Researcher: Let's start with the target's surface. It is the GIY-YIG domain-containing protein from a member of the Patescibacteria group, and the binder covers one face of it: the strand from Lys47 to Tyr54, Phe3 and Tyr5 beside it, a helix carrying Leu25, Lys26, Val29, Gln30 and Asp33, and Phe83 near the far end. These are the two chains.

Target: MKFYYVYLLYNPKKNFIYIGYSENLKQRVQEHDKGKVKSTKFYTPLKLIFYEAYPTRSDAQRREKYLKSNKGRTTLMTMMKDFFEKG
Starting binder: QKIRRTDGRIIVEFPFKDAKDSEERTLELLDEALDLFEQFAKETGSKNVRATFAYREKDGKIKSVEITFEKL

The predicted pose of the binder on its target:
Amino acid sequence: MKFYYVYLLYNPKKNFIYIGYSENLKQRVQEHDKGKVKSTKFYTPLKLIFYEAYPTRSDAQRREKYLKSNKGRTTLMTMMKDFFEKG
Amino acid sequence: QKIRRTDGRIIVEFPFKDAKDSEERTLELLDEALDLFEQFAKETGSKNVRATFAYREKDGKIKSVEITFEKL
């Protein structure tokens, strides 16, 4: 079964959040870590704090678009809060 | 690893040892978790499902990843 991923990268020192889509999450995260992604290369180091897997490509792409939208900001803030406060 | 089942979803926790590369460790767990997620999808008989992987941090270190399977 093939999976499609939406992921959240975070740099707390720069207060920078990046939402991404990938069909190969491991490779894509490594590309970010190695500074090979233009949109994030100046914001390393990045923490992978959240990701979702979907068996349907359109569901993952719709989720990425939602999380990048103003309506998705409340969900992002909750995910950031949960990252630091559970534990 | 800890596995919990609540109200139509499965929560899988992978506690981490004290390791420098916790992000790499959680990605290594991805394949194992996806095998379980595929079983979940087959049992529900639907592709309207999602797995969520949420890291938890304490004292500047990744403590765990919480994995939730749910029907949408």

Modeller: The binder is a 72-residue miniprotein. Its helix 1 lies over the target's Phe3, Tyr5 and that helix, while its strand 3 pairs backbone to backbone with the target's strand. Everything said here about structure or binding is a plausible estimate from a structure prediction model; none of it has been measured.

Researcher: The first design carries three mutations, D31N, F53Y and K58R. The binder's Asp31 forms a salt bridge with target Lys26, Phe53 pairs with and packs against target Tyr51, and Lys58 rests on target Gly87. Keep or toss, binding-wise?

Modeller: Toss; predicted binding is far worse, and the starting design remains the working design. Asn31 still touches Lys26 but has no charge to offer it. Tyr53 now pairs with target Ile49 instead of Tyr51, Arg58 finds no lasting contact, and the whole pose moves. The lost charge pair and the shifted strand may both matter, but the three mutations can't be separated.

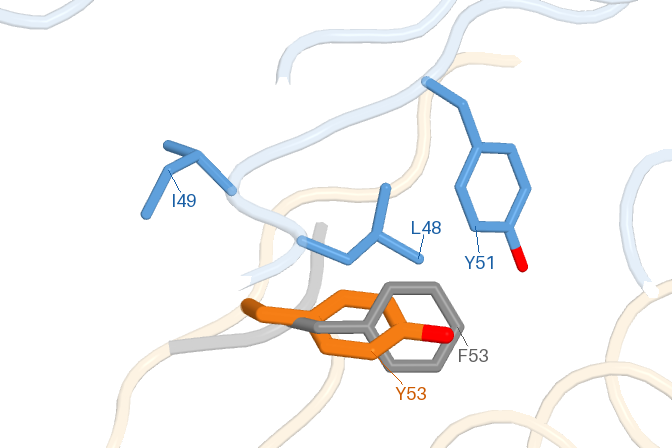
F53Y near target Leu48, Ile49 and Tyr51, with the old binder laid onto the new pose; old side chain gray, new one orange, target residues blue. Here and below, any dashes link polar atoms that lie close in one sampled model; only those that persist from model to model count as bonds in the text.

Researcher: Next, E57Y alone. Glu57, on strand 3, has a salt bridge with target Lys47, a backbone pairing with target Phe83, and contact with Phe83 and Phe84. How would the affinity compare with the working design's?

Modeller: Higher, by prediction, so E57Y is carried forward. Tyr57 lies against target Lys47, Leu48 and Phe84, and its side chain hydrogen-bonds to the backbone of Leu48. The salt bridge and the pairing with Phe83 are gone. Probably a large aromatic ring with a polar tip repays that loss on a surface that is partly greasy and partly exposed backbone.

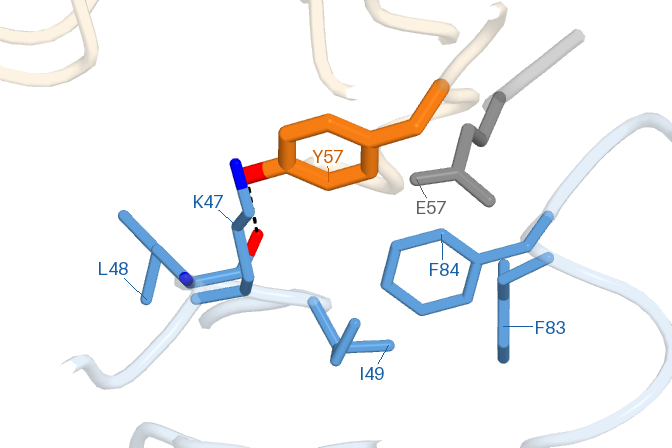
E57Y beside target Lys47, Leu48, Ile49, Phe83 and Phe84.

Researcher: Now F37L, also alone. Phe37 sits on helix 1 against target Phe3, Ala53 and Pro55. Does the mutation leave the binder better or worse?

Modeller: Much worse, according to the model; the working design stands. Leu37 still reaches Phe3 and Ala53 but not Pro55. The pose shifts, and the binder's Glu23 loses its contacts with target Leu48. Leucine is smaller and not aromatic, so it likely fills this pocket poorly.

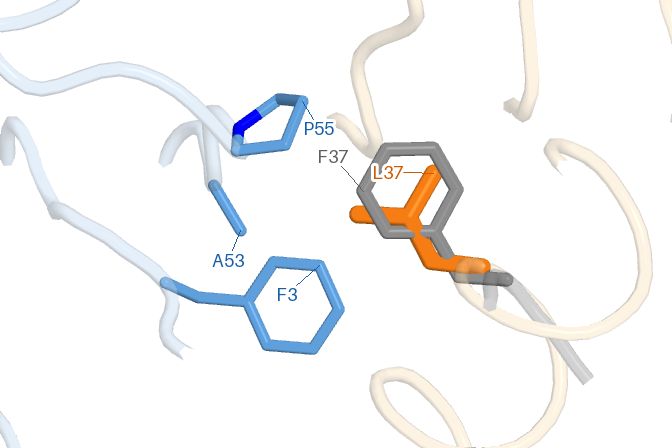
F37L facing target Phe3, Ala53 and Pro55.

Researcher: The next design combines E24D, T26S and L34F, all on helix 1. Glu24 hydrogen-bonds to target Gln30, Thr26 only grazes target Tyr51, and Leu34 packs against target Phe3 and Tyr5. How would you characterise the outcome?

Modeller: Severely impaired binding, as modelled, so none of the three is kept. Asp24 has no steady partner, and Ser26 makes only a glancing contact with target Asp33. Phe34 turns to target Tyr5, Leu25, Lys26 and Tyr51, leaving Phe3, and the pose moves with it. The bulkier ring may be pushing the helix out of place, though the shorter Asp24 could share the blame.

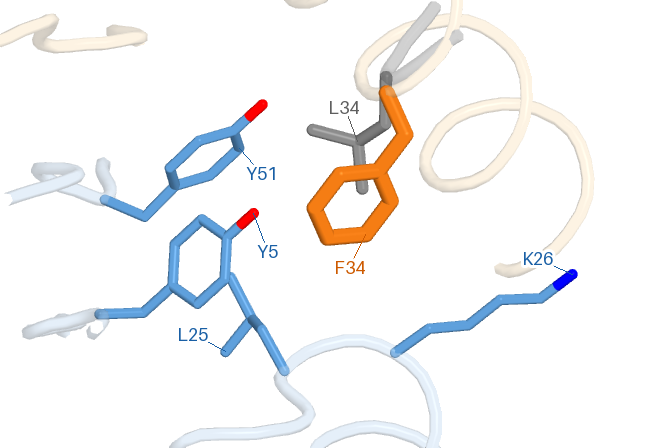
L34F near target Tyr5, Leu25, Lys26 and Tyr51, with the old binder laid onto the new pose.

Researcher: F37L returns, now with R50K and K58R. Phe37 has the contacts we described. Arg50, on strand 3, packs on target Glu52 and Tyr54 and hydrogen-bonds to Tyr54, though it also sits near target Arg63. Lys58 touches nothing steadily. Keep or toss?

Modeller: Toss; binding is predicted to be worse, and the working design is unchanged. Lys50 gains a salt bridge with target Glu52 but loses the hydrogen bond to Tyr54. Leu37 keeps only Phe3, and Arg58 is as idle as Lys58 was. F37L was harmful by itself, so it is a fair suspect here; the other two can't be judged.

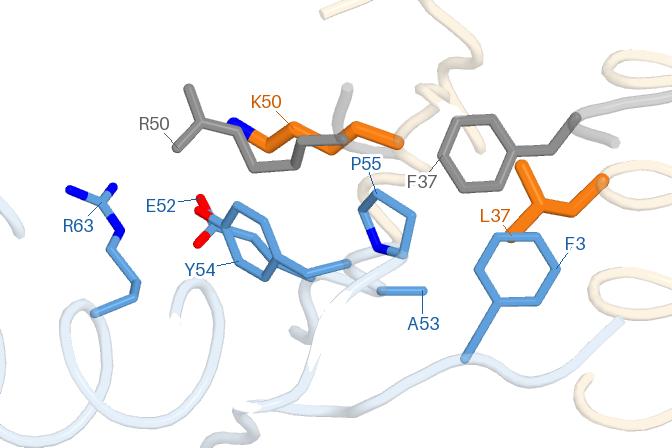
R50K and F37L with target Phe3, Glu52, Ala53, Tyr54, Pro55 and Arg63.

Researcher: Imagine a version with E38L, R50Y and Y55L. Glu38 packs on target Met1, Arg50 is as before, and Tyr55 packs on target Leu48, Ile49 and Tyr51 while its backbone pairs with Ile49. How does its affinity compare?

Modeller: Far lower, by prediction, and the working design carries on. The model can't settle on one way of docking this variant, so there are no new contacts to trust. Two charged side chains are replaced by uncharged ones, which may matter, but nothing here says which mutation does the damage.

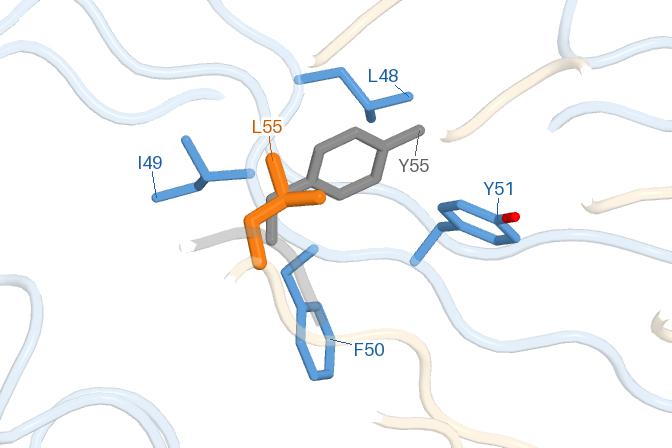
Y55L with target Leu48, Ile49, Phe50 and Tyr51.

Researcher: What about E23L, E38F and F53L? Glu23 hydrogen-bonds to the backbone of target Leu48 and packs on Lys47 and Leu48, but lies close to target Asp33, a like charge. Glu38 touches Met1, and Phe53 pairs with and packs on Tyr51. Better or worse?

Modeller: Much worse, the model suggests, so all three are dropped. Leu23 actually gains packing, on target Val29, Asp33, Leu46, Lys47 and Leu48. But Leu53 now pairs with Ile49 rather than Tyr51, Phe38 moves to target Phe3, and the binder's Phe37 loses all its contacts. Extra greasy contact at position 23 evidently doesn't make up for a displaced pose.

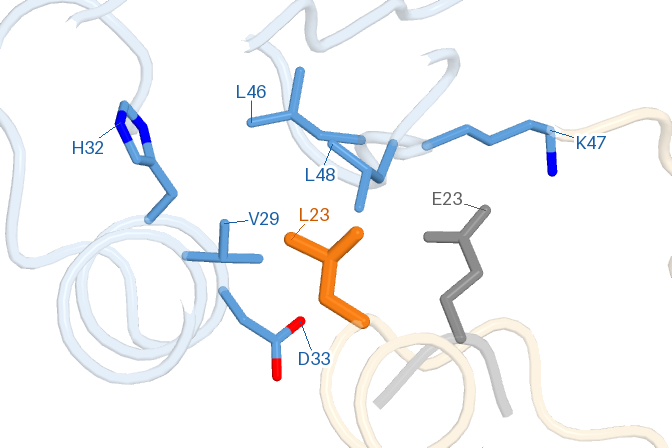
E23L near target Val29, His32, Asp33, Leu46, Lys47 and Leu48, with the old binder laid onto the new pose.

Researcher: Next, E23M, L34K and R50P. Glu23 and Arg50 have the roles we've covered, and Leu34 packs on target Phe3 and Tyr5. What is the binding outcome?

Modeller: Strongly impaired, in the prediction; the working design remains. No dependable docking emerges. Lysine puts a charge where Leu34 met two aromatic rings, and proline is generally a poor fit within a paired strand. Either could be enough, but the set doesn't tell them apart.

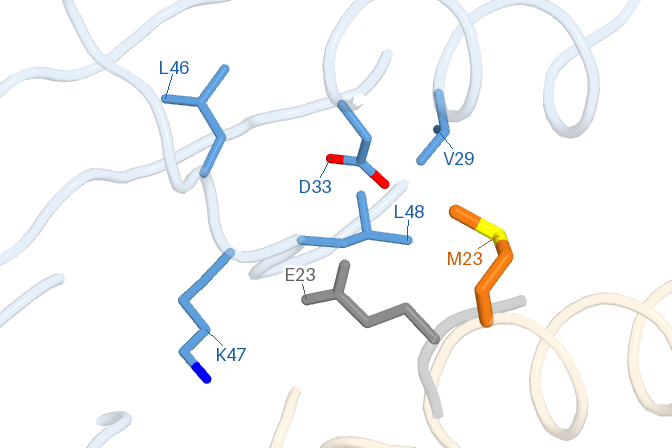
E23M near target Val29, Asp33, Leu46, Lys47 and Leu48, with the variant laid onto the earlier design's pose.

Researcher: And E24D, R50F and D59E? Glu24 hydrogen-bonds to target Gln30, Arg50 spans target Glu52 and Tyr54, and Asp59, in a loop, has no steady contact. Keep or toss?

Modeller: Toss; predicted binding drops a long way, and the working design stays put. Again the model finds no arrangement it trusts. Phe50 can't offer Glu52 a positive charge or Tyr54 a hydrogen bond, which is a plausible cause, but E24D came along too.

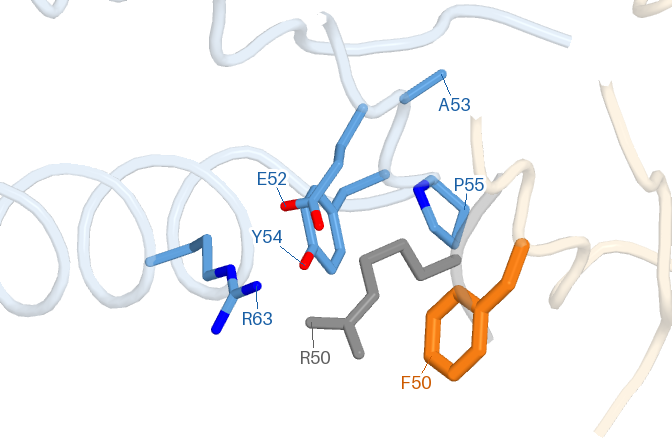
R50F beside target Glu52, Ala53, Tyr54, Pro55 and Arg63.

Researcher: Now L30I, F53V and T68I. Leu30, on helix 1, packs on target Tyr51. Phe53 pairs with and packs on the same Tyr51, and Thr68 touches nothing steadily. How would the affinity compare?

Modeller: Higher, by prediction; all three mutations join the working design. Ile30 reaches target Leu25, Lys26, Leu48 and Tyr51. Val53 keeps both the pairing and the packing with Tyr51, and Ile68 remains without a steady contact. Glu23 does lose its contacts with Leu48. Branched side chains generally suit strands, so Val53 may help, as may the wider reach of Ile30, but the gain belongs to the set.

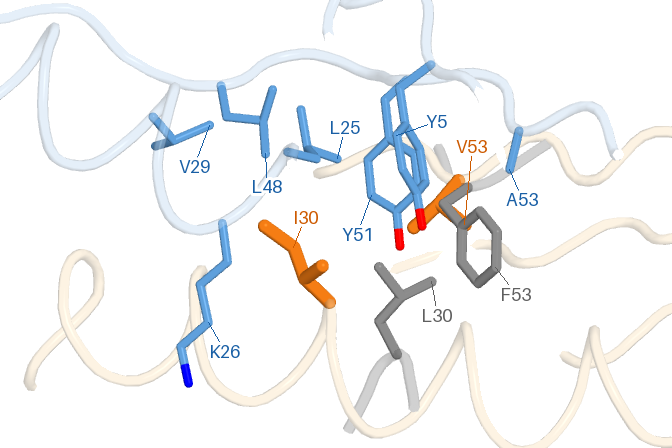
L30I and F53V with target Tyr5, Leu25, Lys26, Val29, Leu48, Tyr51 and Ala53.

Researcher: Y55L again, this time by itself. Tyr55 packs on target Leu48, Ile49 and Tyr51 and pairs with Ile49. Is the binder better or worse for it?

Modeller: Neither; binding is expected to be about equal, and the working design keeps Tyr55. Leu55 holds on to Leu48, Ile49 and the backbone pairing, and gives up only Tyr51. A large greasy side chain seems to be enough here, with or without a ring.

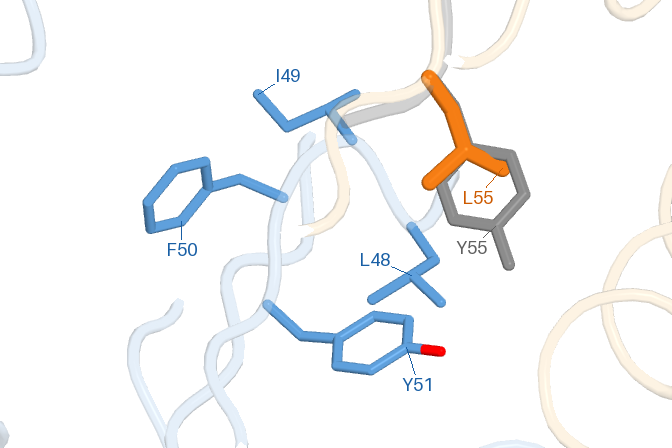
Y55L with target Leu48, Ile49, Phe50 and Tyr51.

Researcher: K47D, alone, in the loop before strand 3. The binder's Lys47 packs on target Pro55. What outcome do you see?

Modeller: Binding essentially unchanged, as computed, so the working design stays as it is. Asp47 only skims target Pro55, Thr56 and Asp59. Even reversing the charge costs little, which suggests that this spot lies at the rim and contributes little.

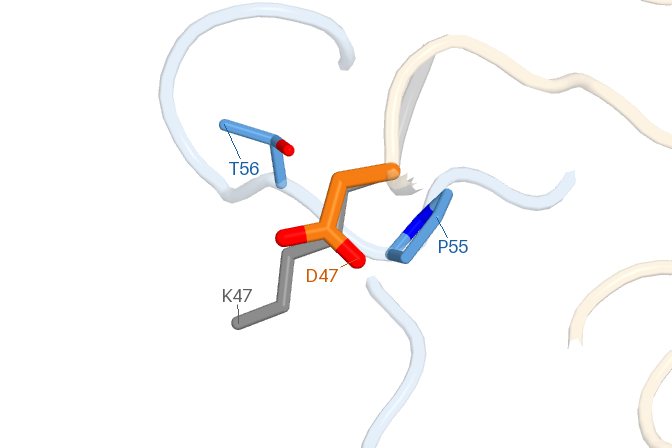
K47D near target Pro55 and Thr56.

Researcher: Then F37A, V49F and Y55F together. Phe37 packs on target Phe3 and Ala53, Val49 on target Pro55, and Tyr55 on Leu48, Ile49 and Tyr51. Keep or toss?

Modeller: Toss; the model expects worse binding, and the working design holds. Ala37 touches nothing steadily. Phe49 reaches Phe3 as well as Pro55, and Phe55 keeps Leu48, Tyr51 and its pairing. The likeliest weak point is the space left by Phe37, though the trio can't prove it.

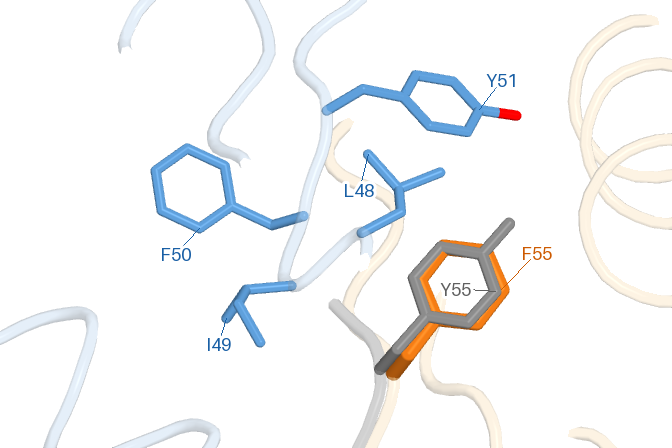
Y55F with target Leu48, Ile49, Phe50 and Tyr51.

Researcher: Consider I30F, L34W and A51L. Ile30 packs on target Leu25, Lys26, Leu48 and Tyr51, Leu34 on target Phe3, and Ala51 pairs with target Ala53. How does the affinity compare with the working design's?

Modeller: Lower, by prediction, and the three are set aside. Phe30 keeps only Tyr51. Trp34 gains Tyr5 and Tyr51, and Leu51 packs on Ala53 while still pairing with it. The binder's Thr26, Leu27 and Asp31 lose contacts nearby. Three larger side chains in a packed interface may simply crowd it, but no single one can be blamed.

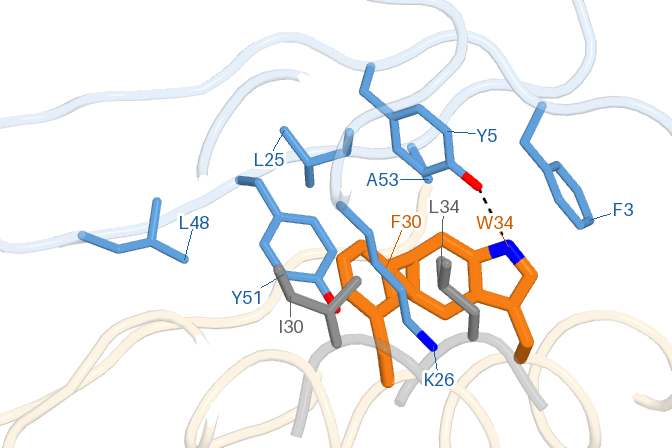
I30F and L34W with target Phe3, Tyr5, Leu25, Lys26, Leu48, Tyr51 and Ala53.

Researcher: K63A, alone. Lys63, on strand 4, has no steady contact with the target. Better or worse?

Modeller: About the same, the model says, and the working design keeps Lys63. Ala63 makes no steady contact either. The small changes elsewhere, Phe37 gaining Pro55 and Ile30 losing Leu48, don't add up to a difference.

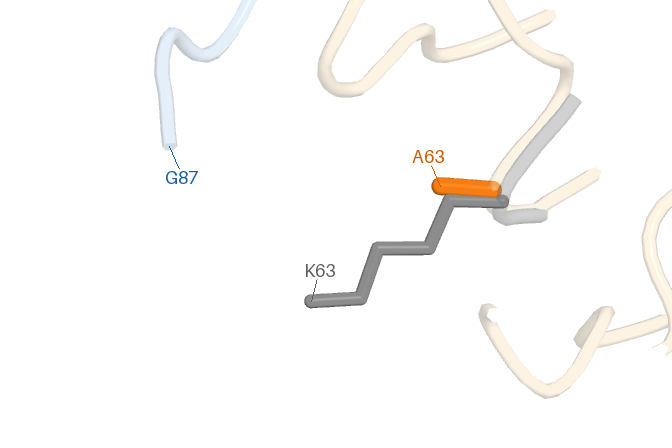
K63A and target Gly87.

Researcher: Back to position 55, with Y55S alone. Tyr55 still packs on target Leu48, Ile49 and Tyr51 and pairs with Ile49. How would you characterise this one?

Modeller: Badly impaired binding, in the prediction, so Tyr55 stays in the working design. Ser55 keeps the backbone pairing but none of the packing, and Tyr57 loses its hydrogen bond to the backbone of Leu48. Serine is small and polar, so it probably leaves a hole over a greasy patch that leucine could fill.

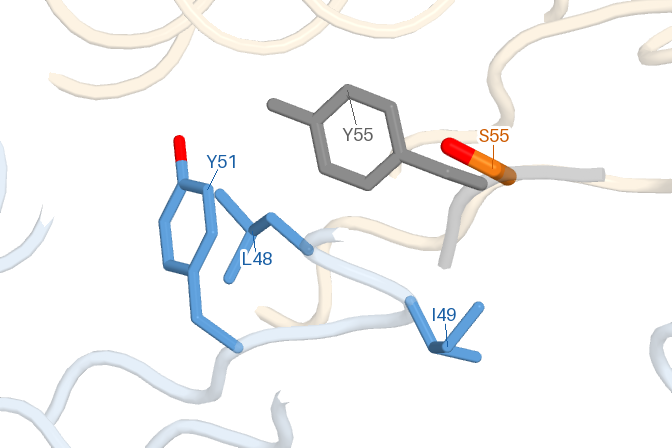
Y55S with target Leu48, Ile49 and Tyr51.

Researcher: Next come E38R, R56S and E66T. Glu38 hydrogen-bonds to the backbone of target Met1 and packs on Met1 and Phe3, Arg56 packs on target Phe83, and Glu66 has no steady contact. Keep or toss?

Modeller: Keep; binding is predicted to improve, and all three enter the working design. Arg38 retains the hydrogen bond to Met1, Ser56 hardly meets Phe83, and Thr66 is still without a partner. The contacts don't explain the gain. One possibility is that losing Arg56 relieves repulsion from target Lys86, which it sat near in the starting design.

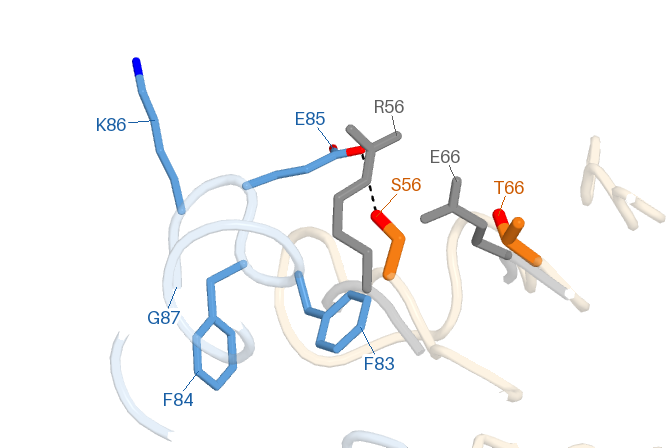
R56S and E66T with target Phe83, Phe84, Glu85, Lys86 and Gly87.

Researcher: Now E23N, R38I and V53W. Glu23 lies near target Asp33, Arg38 hydrogen-bonds to the backbone of Met1, and Val53 pairs with and packs on Tyr51. How would the affinity compare?

Modeller: Far lower, by prediction; the working design is untouched. The model can't place this variant reliably. Tryptophan is much larger than valine and may not fit against the paired strand, while Ile38 can't make the side-chain hydrogen bond. Which matters more is open.

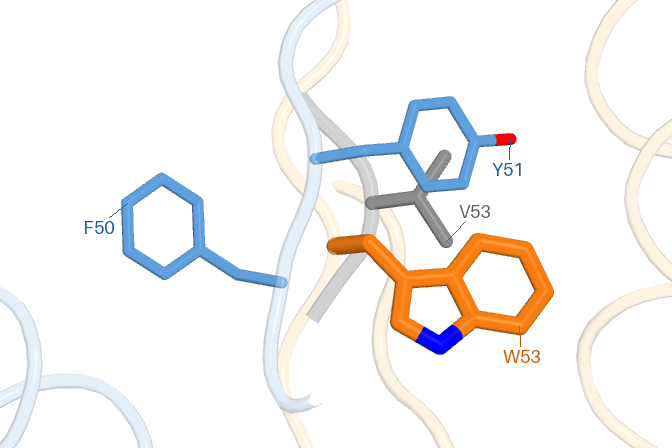
V53W with target Phe50 and Tyr51.

Researcher: And E23I, R50H and V53A? Glu23 is near Asp33, Arg50 packs on target Glu52 and Tyr54, and Val53 holds Tyr51. Better or worse?

Modeller: Worse, the model predicts, so the working design stands. Ile23 packs on Asp33, His50 keeps Tyr54 but loses Glu52, and Ala53 still pairs with and touches Tyr51. The smaller Ala53 and the weaker reach of His50 are both plausible causes, and the set leaves them tangled.

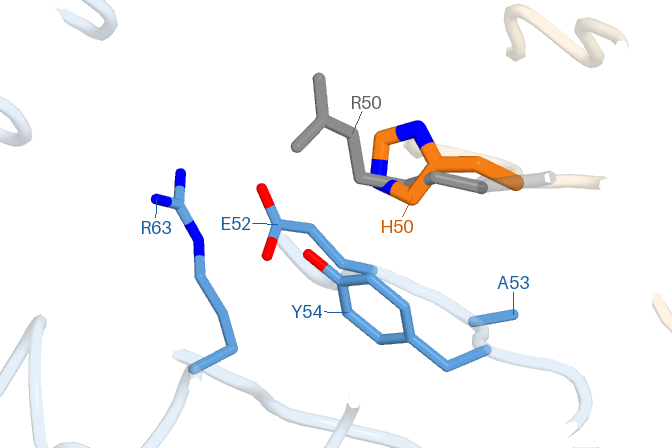
R50H beside target Glu52, Ala53, Tyr54 and Arg63.

Researcher: Which design is best overall, then?

Modeller: The one carrying E57Y, then L30I, F53V and T68I, then E38R, R56S and E66T. Its predicted binding is far better than the starting design's.

Final binder: QKIRRTDGRIIVEFPFKDAKDSEERTLELIDEALDLFRQFAKETGSKNVRATVAYSYKDGKIKSVTIIFEKL

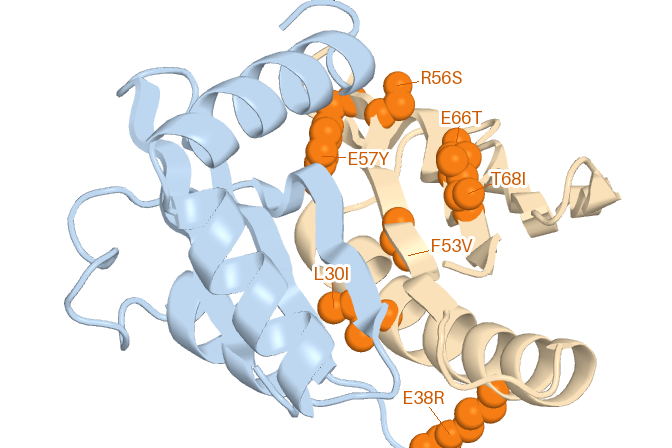
The whole final complex, target pale blue and binder pale orange, with the side chains that differ from the start as orange spheres.

Researcher: So what does this target want from a binder?

Modeller: The predictions favor a strand that pairs with the target's Ile49, Tyr51 and Ala53, and a helix that packs beside it. The best-supported lessons come from single mutations. Position 55 needs a large, mostly greasy side chain over Leu48 and Ile49: tyrosine and leucine look equivalent, serine fails. Position 37 favors phenylalanine against Phe3 and Ala53, since leucine alone costs a lot. Position 57 favors tyrosine over glutamate, next to Lys47 and Leu48.

Other lessons are softer, because mutations came together. Valine at 53 and isoleucine at 30 arrived with a gain, while tyrosine, leucine, tryptophan and alanine at 53, and phenylalanine at 30, appeared only in losing sets. Leucine at 34, glutamate at 23 and arginine at 50 were never replaced without a loss, so keeping them is the cautious choice. Arginine at 38 came with a gain; leucine, phenylalanine and isoleucine there did not. Asp31, facing Lys26, also seems worth keeping.

Positions 47 and 63 look tolerant, so they have room for changes made for other reasons. What to avoid is a small polar residue over the greasy strand, a shrunken side chain at 37, and anything that shifts the strand pairing. More contact isn't enough by itself: leucine at 23 gained plenty, in a design that was still predicted to bind far worse.